Client: The target is Internalin from Pedobacter sp. Leaf216.

Target sequence: MHRLLITNNKISRLKLDSLKFLTDIYCAKNALKVFEISNMPALKQISCGLNELTYVNIKNCPNLESLNIMDNQLNKIDLSQFYRLKYLVLDNNKLKTLELSNNPELIQITVNGNGIKVIDIAKNQNLKMNIIYVDEGVNIIGTESQMKNYKKVPTIIQSQ

Starting minibinder: MDYILTDDGKLYDRFIKSNGSYYTYDDGEYIKVILDGTELEIKSISKEEYEKAVANMDEVVVND

Consultant: Every structure and every effect on binding here is a computed prediction rather than a measurement.

Client: Is the binder with E29D and E39K expected to keep, gain or lose binding?

Consultant: Likely to keep it. The shorter Asp29 loses contact with the target's Leu19 but still reaches its Lys20 and Phe21. Lys39 trades a salt bridge with the target's Arg13 for a like-charge pairing, so that bridge seems dispensable. The starting design remains the parent sequence.

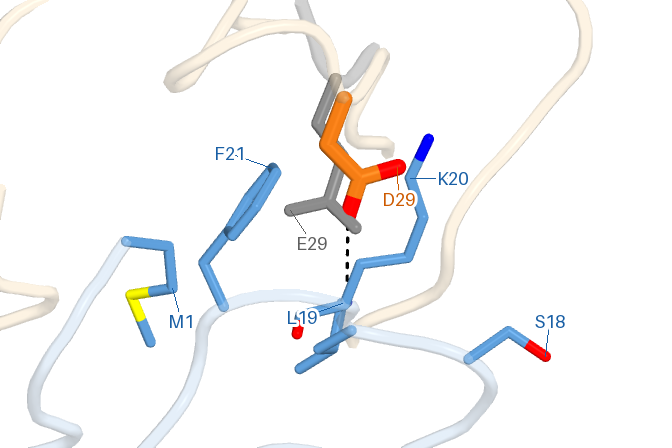
E29D near the target's Leu19, Lys20 and Phe21, with the old side chain gray, the new one orange and target residues blue. Here and below, any dashes link polar atoms that lie close in one sampled model; a bond that most other predictions lack is treated as absent in the text.

Client: How would you label K43R: gain, loss or neutral?

Consultant: Neutral, by prediction. Lysine and arginine are both long and positive, and either rests against the target's Asp17. The binder's Ser44 adds a hydrogen bond to the backbone of target Ser18, with no evident benefit. The parent sequence stays.

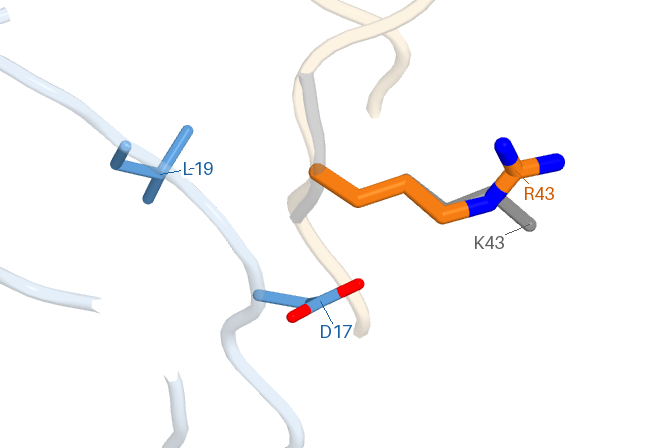
K43R beside the target's Asp17 and Leu19.

Client: Do L5W and D27N together improve binding?

Consultant: No, predicted binding is neither better nor worse. The binder's Leu5, in a loop, pairs backbones with the target's Leu5 and touches its Ile6, Asn9 and Ile11. The bulkier Trp5 touches only target Leu5, while binder position 27 stays peripheral. The contacts don't explain why those losses cost so little. Neither mutation is kept.

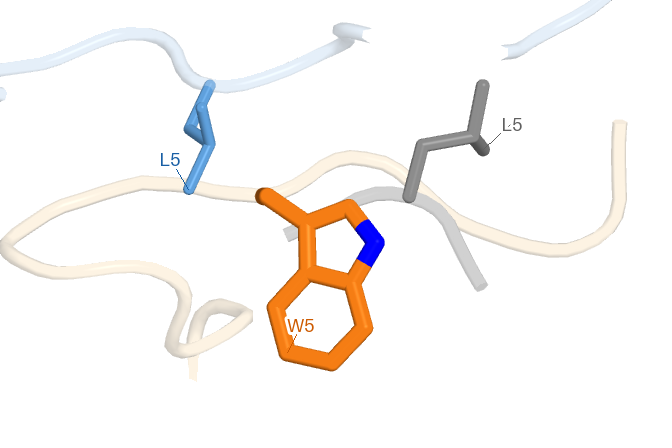
L5W by the target's Leu5, with the old binder laid onto the new pose.

Client: Do E41P and S44K make this a better binder?

Consultant: No, a far worse one in the prediction, with no reliable bound arrangement. Both sit in the binder's fourth strand, where Glu41 lies against the target's Lys15 and Ser44 pairs backbones with its Asp17. Proline lacks a backbone NH and may disrupt the strand, though Lys44 could contribute. Both are discarded.

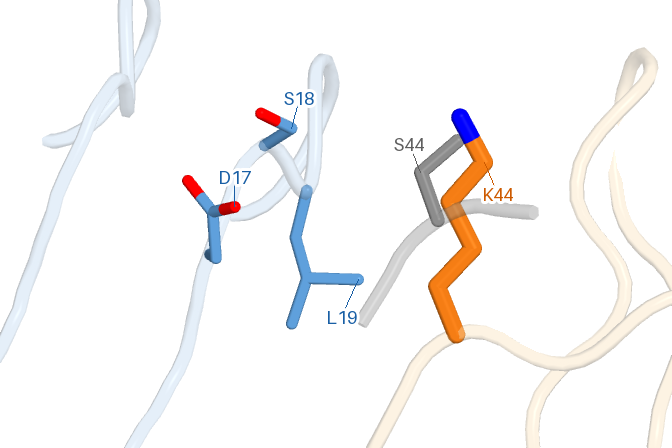
S44K with the target's Asp17, Ser18 and Leu19.

Client: Would T38M and I42N hurt how the binder sticks?

Consultant: Yes, they're predicted to hurt badly, leaving no trustworthy model of the complex. The binder's Thr38 hydrogen-bonds to the target's Ser12, and its Ile42 nestles among the target's Met1, Leu4, Leu16 and Leu19. Methionine lacks the hydroxyl, and asparagine brings a polar amide to a greasy patch. Either could be responsible, and neither is kept.

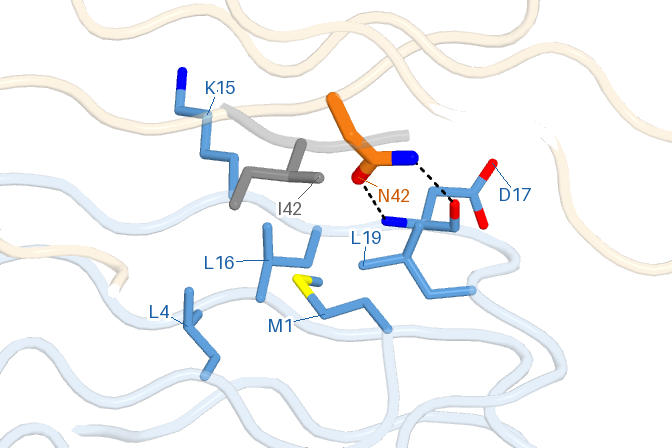
I42N with the target's Met1, Leu4, Leu16 and Leu19.

Client: Should I expect I4R to keep, gain or lose binding?

Consultant: Likely to keep it. Arg4 lies against the target's Leu5 as isoleucine does, probably using its hydrocarbon stem. Its charge comes near the target's Arg3, and the binder's Glu39 loses its salt bridge, without an apparent penalty. The parent sequence is unchanged.

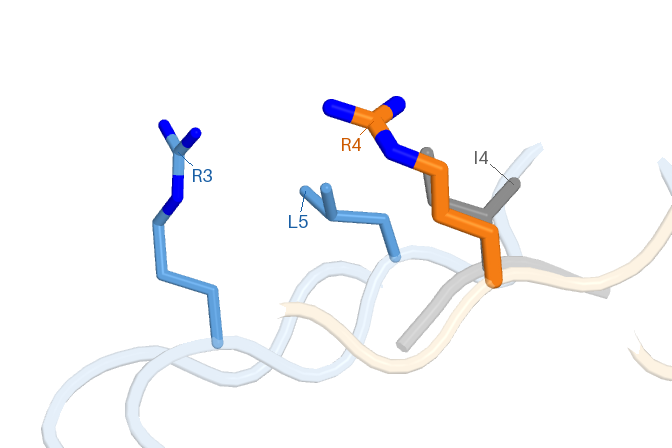
I4R beside the target's Arg3 and Leu5.

Client: Is Y3F a gain, a loss or neutral?

Consultant: A predicted gain. The binder's Tyr3 pairs backbones with the target's Arg3 and Leu5 and touches its Met1. Phe3 keeps all that and also meets the target's Leu4 and Ile6. Removing the hydroxyl probably lets the ring settle better among these nonpolar side chains. Y3F enters the parent sequence.

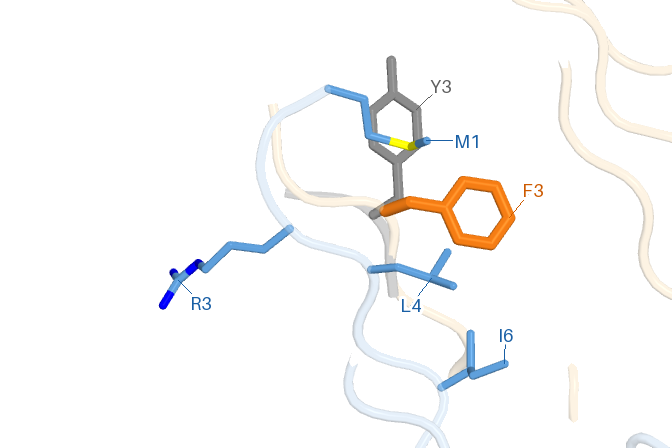
Y3F among the target's Met1, Arg3, Leu4 and Ile6.

Client: Does the next round, G9Q with E41Q, bring an improvement?

Consultant: No, computed binding is about level. The binder's Gly9 only grazes the target's Asn9, and Gln9 finds no lasting partner. Gln41 lies against the target's Lys15 just as glutamate does, suggesting that a negative charge isn't needed there. Neither is carried forward.

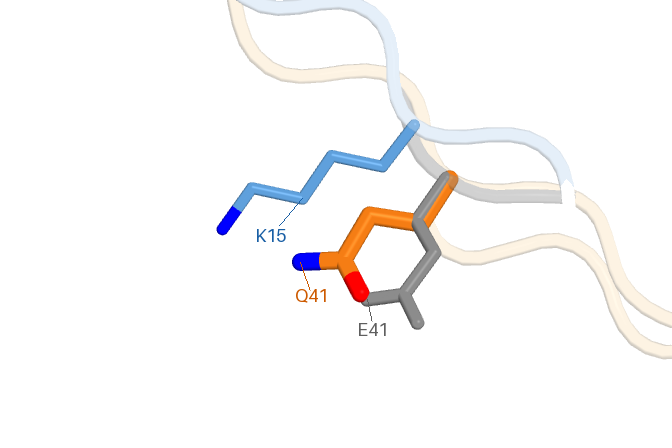
E41Q beside the target's Lys15.

Client: Is it a better binder with I31R and T38Y?

Consultant: No, it's predicted to be worse. Arg31, in the binder's third strand, brings a charge against the target's nonpolar Met1 and Leu19. Tyr38 keeps the backbone bonds but loses threonine's side-chain hydrogen bond to target Ser12 and its contact with Ile11. Either might account for the decline, and both are dropped.

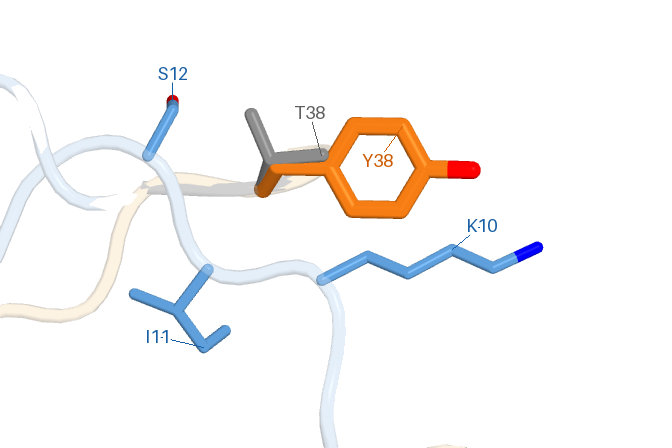
T38Y with the target's Lys10, Ile11 and Ser12.

Client: Would combining I4R and K43R hurt?

Consultant: No, it should help, according to the prediction. Arg4 still touches the target's Leu5 and Arg43 its Asp17. The binder's Ser44 gains a hydrogen bond to the backbone of target Ser18, while its Glu39 loses the salt bridge. Each mutation alone is neutral on the earlier Tyr3 design, and the contacts don't explain the gain here. Both join the parent sequence.

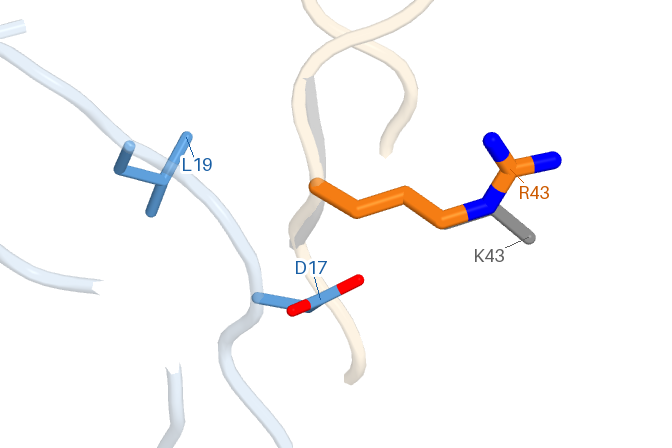
K43R next to the target's Asp17 and Leu19.

Client: With L11P and S18V, is binding likely to hold, rise or fall?

Consultant: Likely to fall sharply. Neither binder position has a steady target contact before or after, yet the binder's Met1 and Asp2 lose contacts with the start of the target chain, and its Asp7 moves in. The effect is presumably indirect, perhaps proline reshaping its loop or valine disturbing the first strand. Both are rejected.

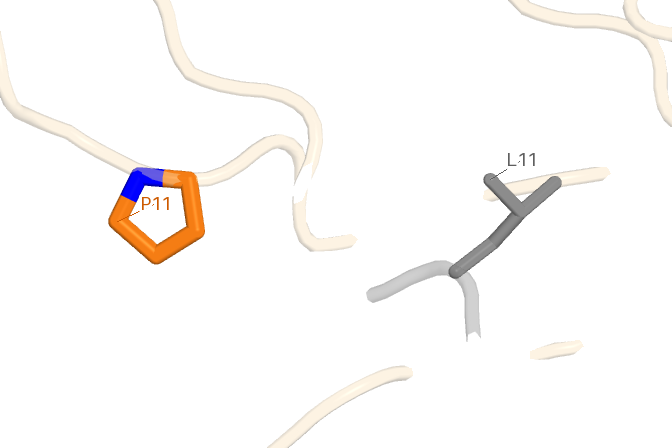
L11P, with the old binder laid onto the new pose and no target residue near enough to draw.

Client: What label goes on F3W with E29L?

Consultant: A large predicted loss. Trp3 keeps the backbone pairing but loses phenylalanine's contacts with the target's Leu4 and Ile6, perhaps because it is too big. Leu29 still touches the target's Leu19, Lys20 and Phe21 but cannot make glutamate's hydrogen bond to the Lys20 backbone. Their shares can't be separated, and the parent sequence stands.

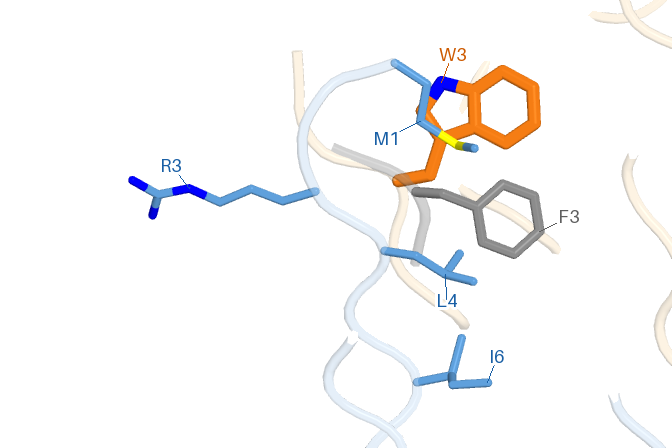
F3W with the target's Met1, Arg3, Leu4 and Ile6.

Client: Do I31M and L40D represent an improvement?

Consultant: No, a major regression is predicted. The binder's Leu40 sits against the target's Ile11 and Leu14 and pairs backbones with its Arg13 and Lys15. Asp40 loses Leu14, and its pairing slips to Ser12 and Arg13. Met31 merely settles against target Met1. I suspect the charge on a hydrophobic surface, though this round doesn't isolate it. Neither is kept.

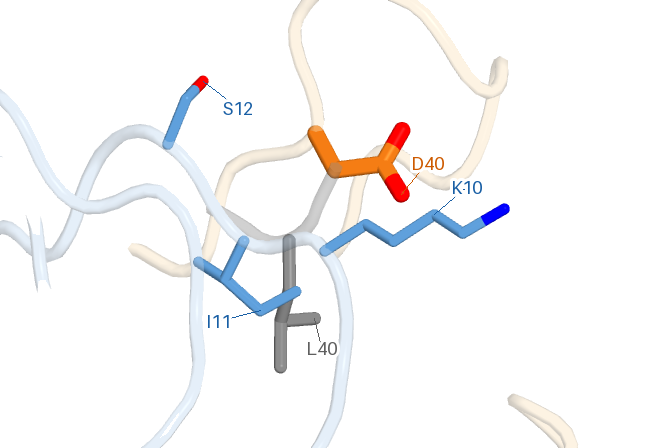
L40D near the target's Lys10, Ile11 and Ser12, with the old binder laid onto the new pose.

Client: Do K17Y and N56D make the binder better?

Consultant: Yes, the prediction says they do. Position 17 is in the binder's first strand and 56 in its helix, and neither holds a target contact before or after. They may favor the binder's own fold, but the contacts offer no explanation. Both go into the parent sequence.

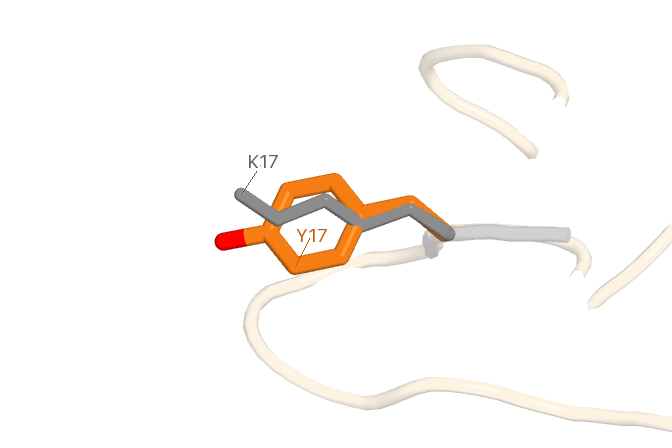
K17Y, with no target residue near enough to draw.

Client: Would E29L with I42R weaken binding?

Consultant: Yes, severely in the prediction, which finds no credible docked position. Leu29 cannot make glutamate's hydrogen bonds to the backbone of the target's Met1 and Lys20. Arg42 puts a charge where isoleucine meets the target's Met1, Leu16 and Leu19. The earlier Leu29 variant still docks, which points tentatively to Arg42 for the collapse. Both are discarded.

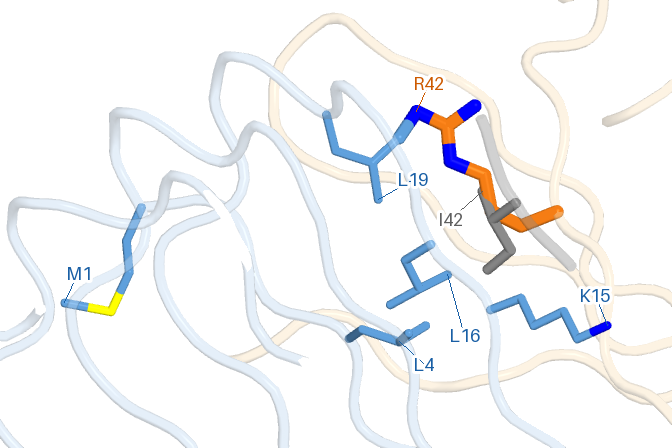
I42R with the target's Met1, Leu4, Leu16 and Leu19.

Client: Is T38D expected to keep, gain or lose binding?

Consultant: Likely to keep it. Asp38 gives up threonine's contacts with the target's Lys10 and Ile11 but retains backbone and side-chain hydrogen bonds to Ser12. Methionine and tyrosine don't supply that side-chain bond, so it may matter more than the packing. The parent sequence keeps Thr38.

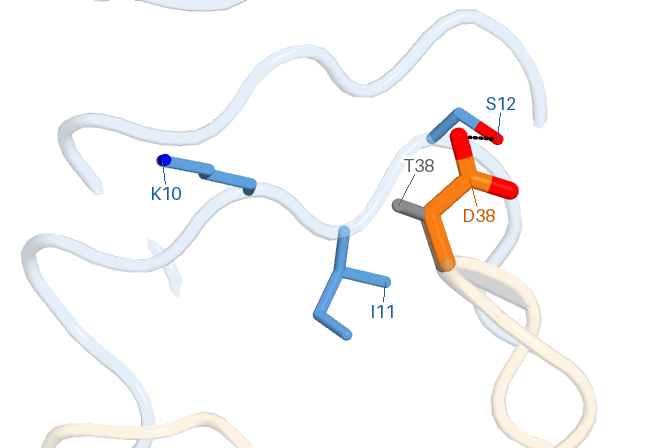
T38D with the target's Lys10, Ile11 and Ser12.

Client: And E39Y: gain, loss or neutral?

Consultant: Neutral, as modelled. In the parent sequence, Glu39 touches the target's Arg13 without a salt bridge. Tyr39 lies along both Arg13 and Lys15, but the wider contact brings no evident advantage, so it isn't adopted.

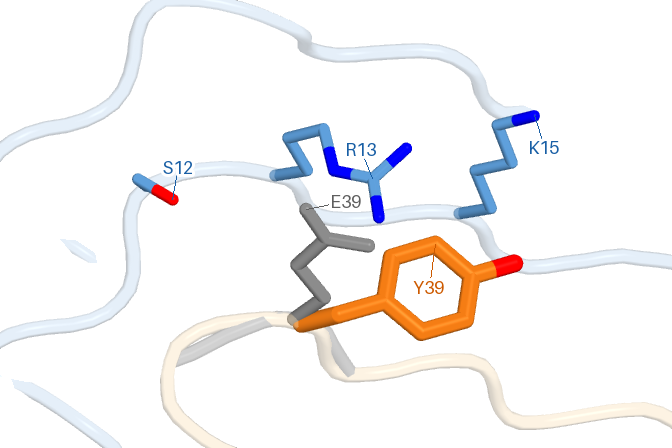
E39Y beside the target's Ser12, Arg13 and Lys15.

Client: Are D27S and L40R an improvement?

Consultant: No, a steep predicted regression. Ser27 makes a modest contact with the target's Phe21. Arg40 leaves target Leu14 and reaches toward Asn9 and Lys10, and its backbone pairing slips to Ser12 and Arg13, as with Asp40. Seeing the same slip with opposite charges suggests a need for a hydrophobic side chain, although both variants carry a second mutation. The parent sequence stays.

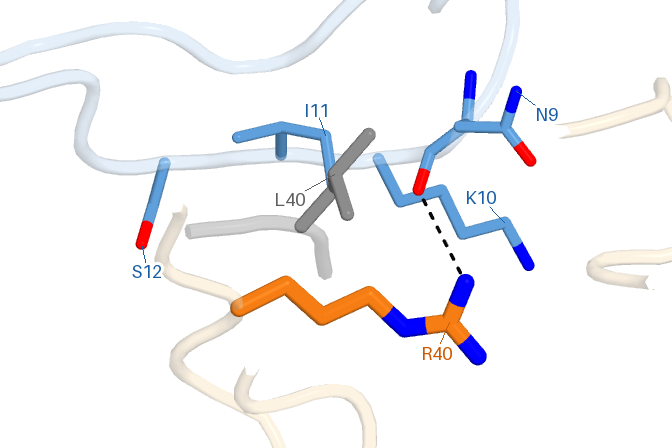
L40R with the target's Asn9, Lys10, Ile11 and Ser12.

Client: Do T38D and E39S together make a better binder?

Consultant: No, it's predicted to be no different. Asp38 again hydrogen-bonds to the target's Ser12, and even the small Ser39 touches its Arg13, so position 39 appears undemanding. Neither is carried forward.

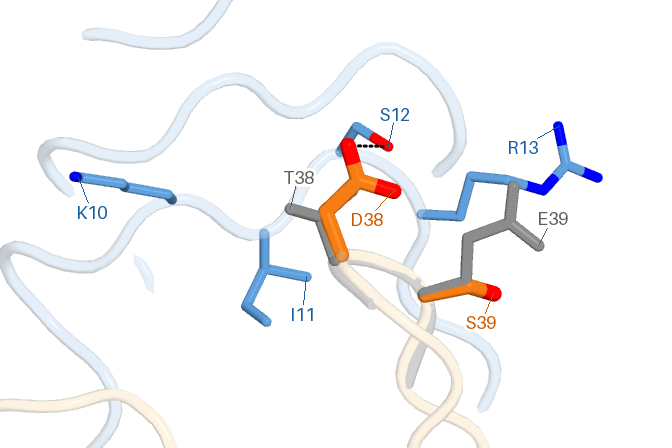
T38D and E39S with the target's Lys10, Ile11, Ser12 and Arg13.

Client: Which design is best overall?

Consultant: The one carrying Y3F, I4R, K17Y, K43R and N56D. It has a confidently modelled interface and is predicted to bind far better than the starting design.

Final sequence: MDFRLTDDGKLYDRFIYSNGSYYTYDDGEYIKVILDGTELEIRSISKEEYEKAVADMDEVVVND

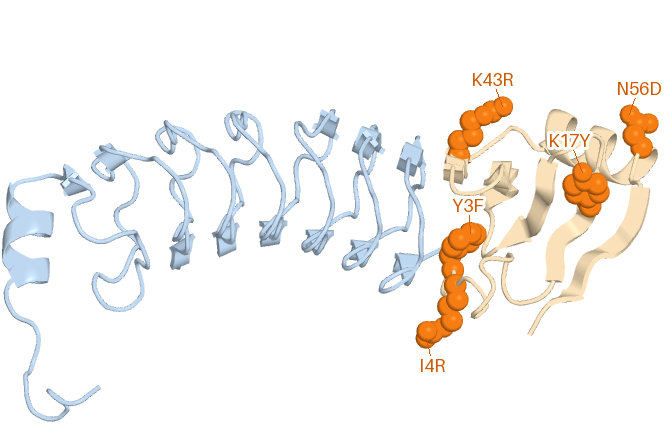
The final complex, with the target pale blue, the binder pale orange and the side chains that differ from the start as orange spheres.

Client: What does this target want from a binder?

Consultant: The predictions favor backbone pairing along two stretches of the target, Met1 to Leu5 and Ser12 to Asp17, supported by nonpolar side chains. The clearest preference is phenylalanine at binder position 3, against the target's Met1, Leu4 and Ile6. They also favor keeping the binder's Leu40 against target Ile11 and Leu14, and its Ile42 against target Met1, Leu16 and Leu19.

At the edges, they favor a small polar residue at binder position 38 to bond with target Ser12, and an acidic one at 29 to reach the backbone of target Lys20. Binder position 39 accepts varied side chains, and 41 accepts glutamine. Arg4 with Arg43, and Tyr17 with Asp56, are favored as pairs, for unclear reasons.

The binder changes to avoid are polar or charged residues at 40 or 42, proline at 11 or 41, tryptophan at 3, leucine at 29 and bulky residues at 38. Each of these appears only alongside another mutation, so they are cautions drawn from predicted losses in pairs.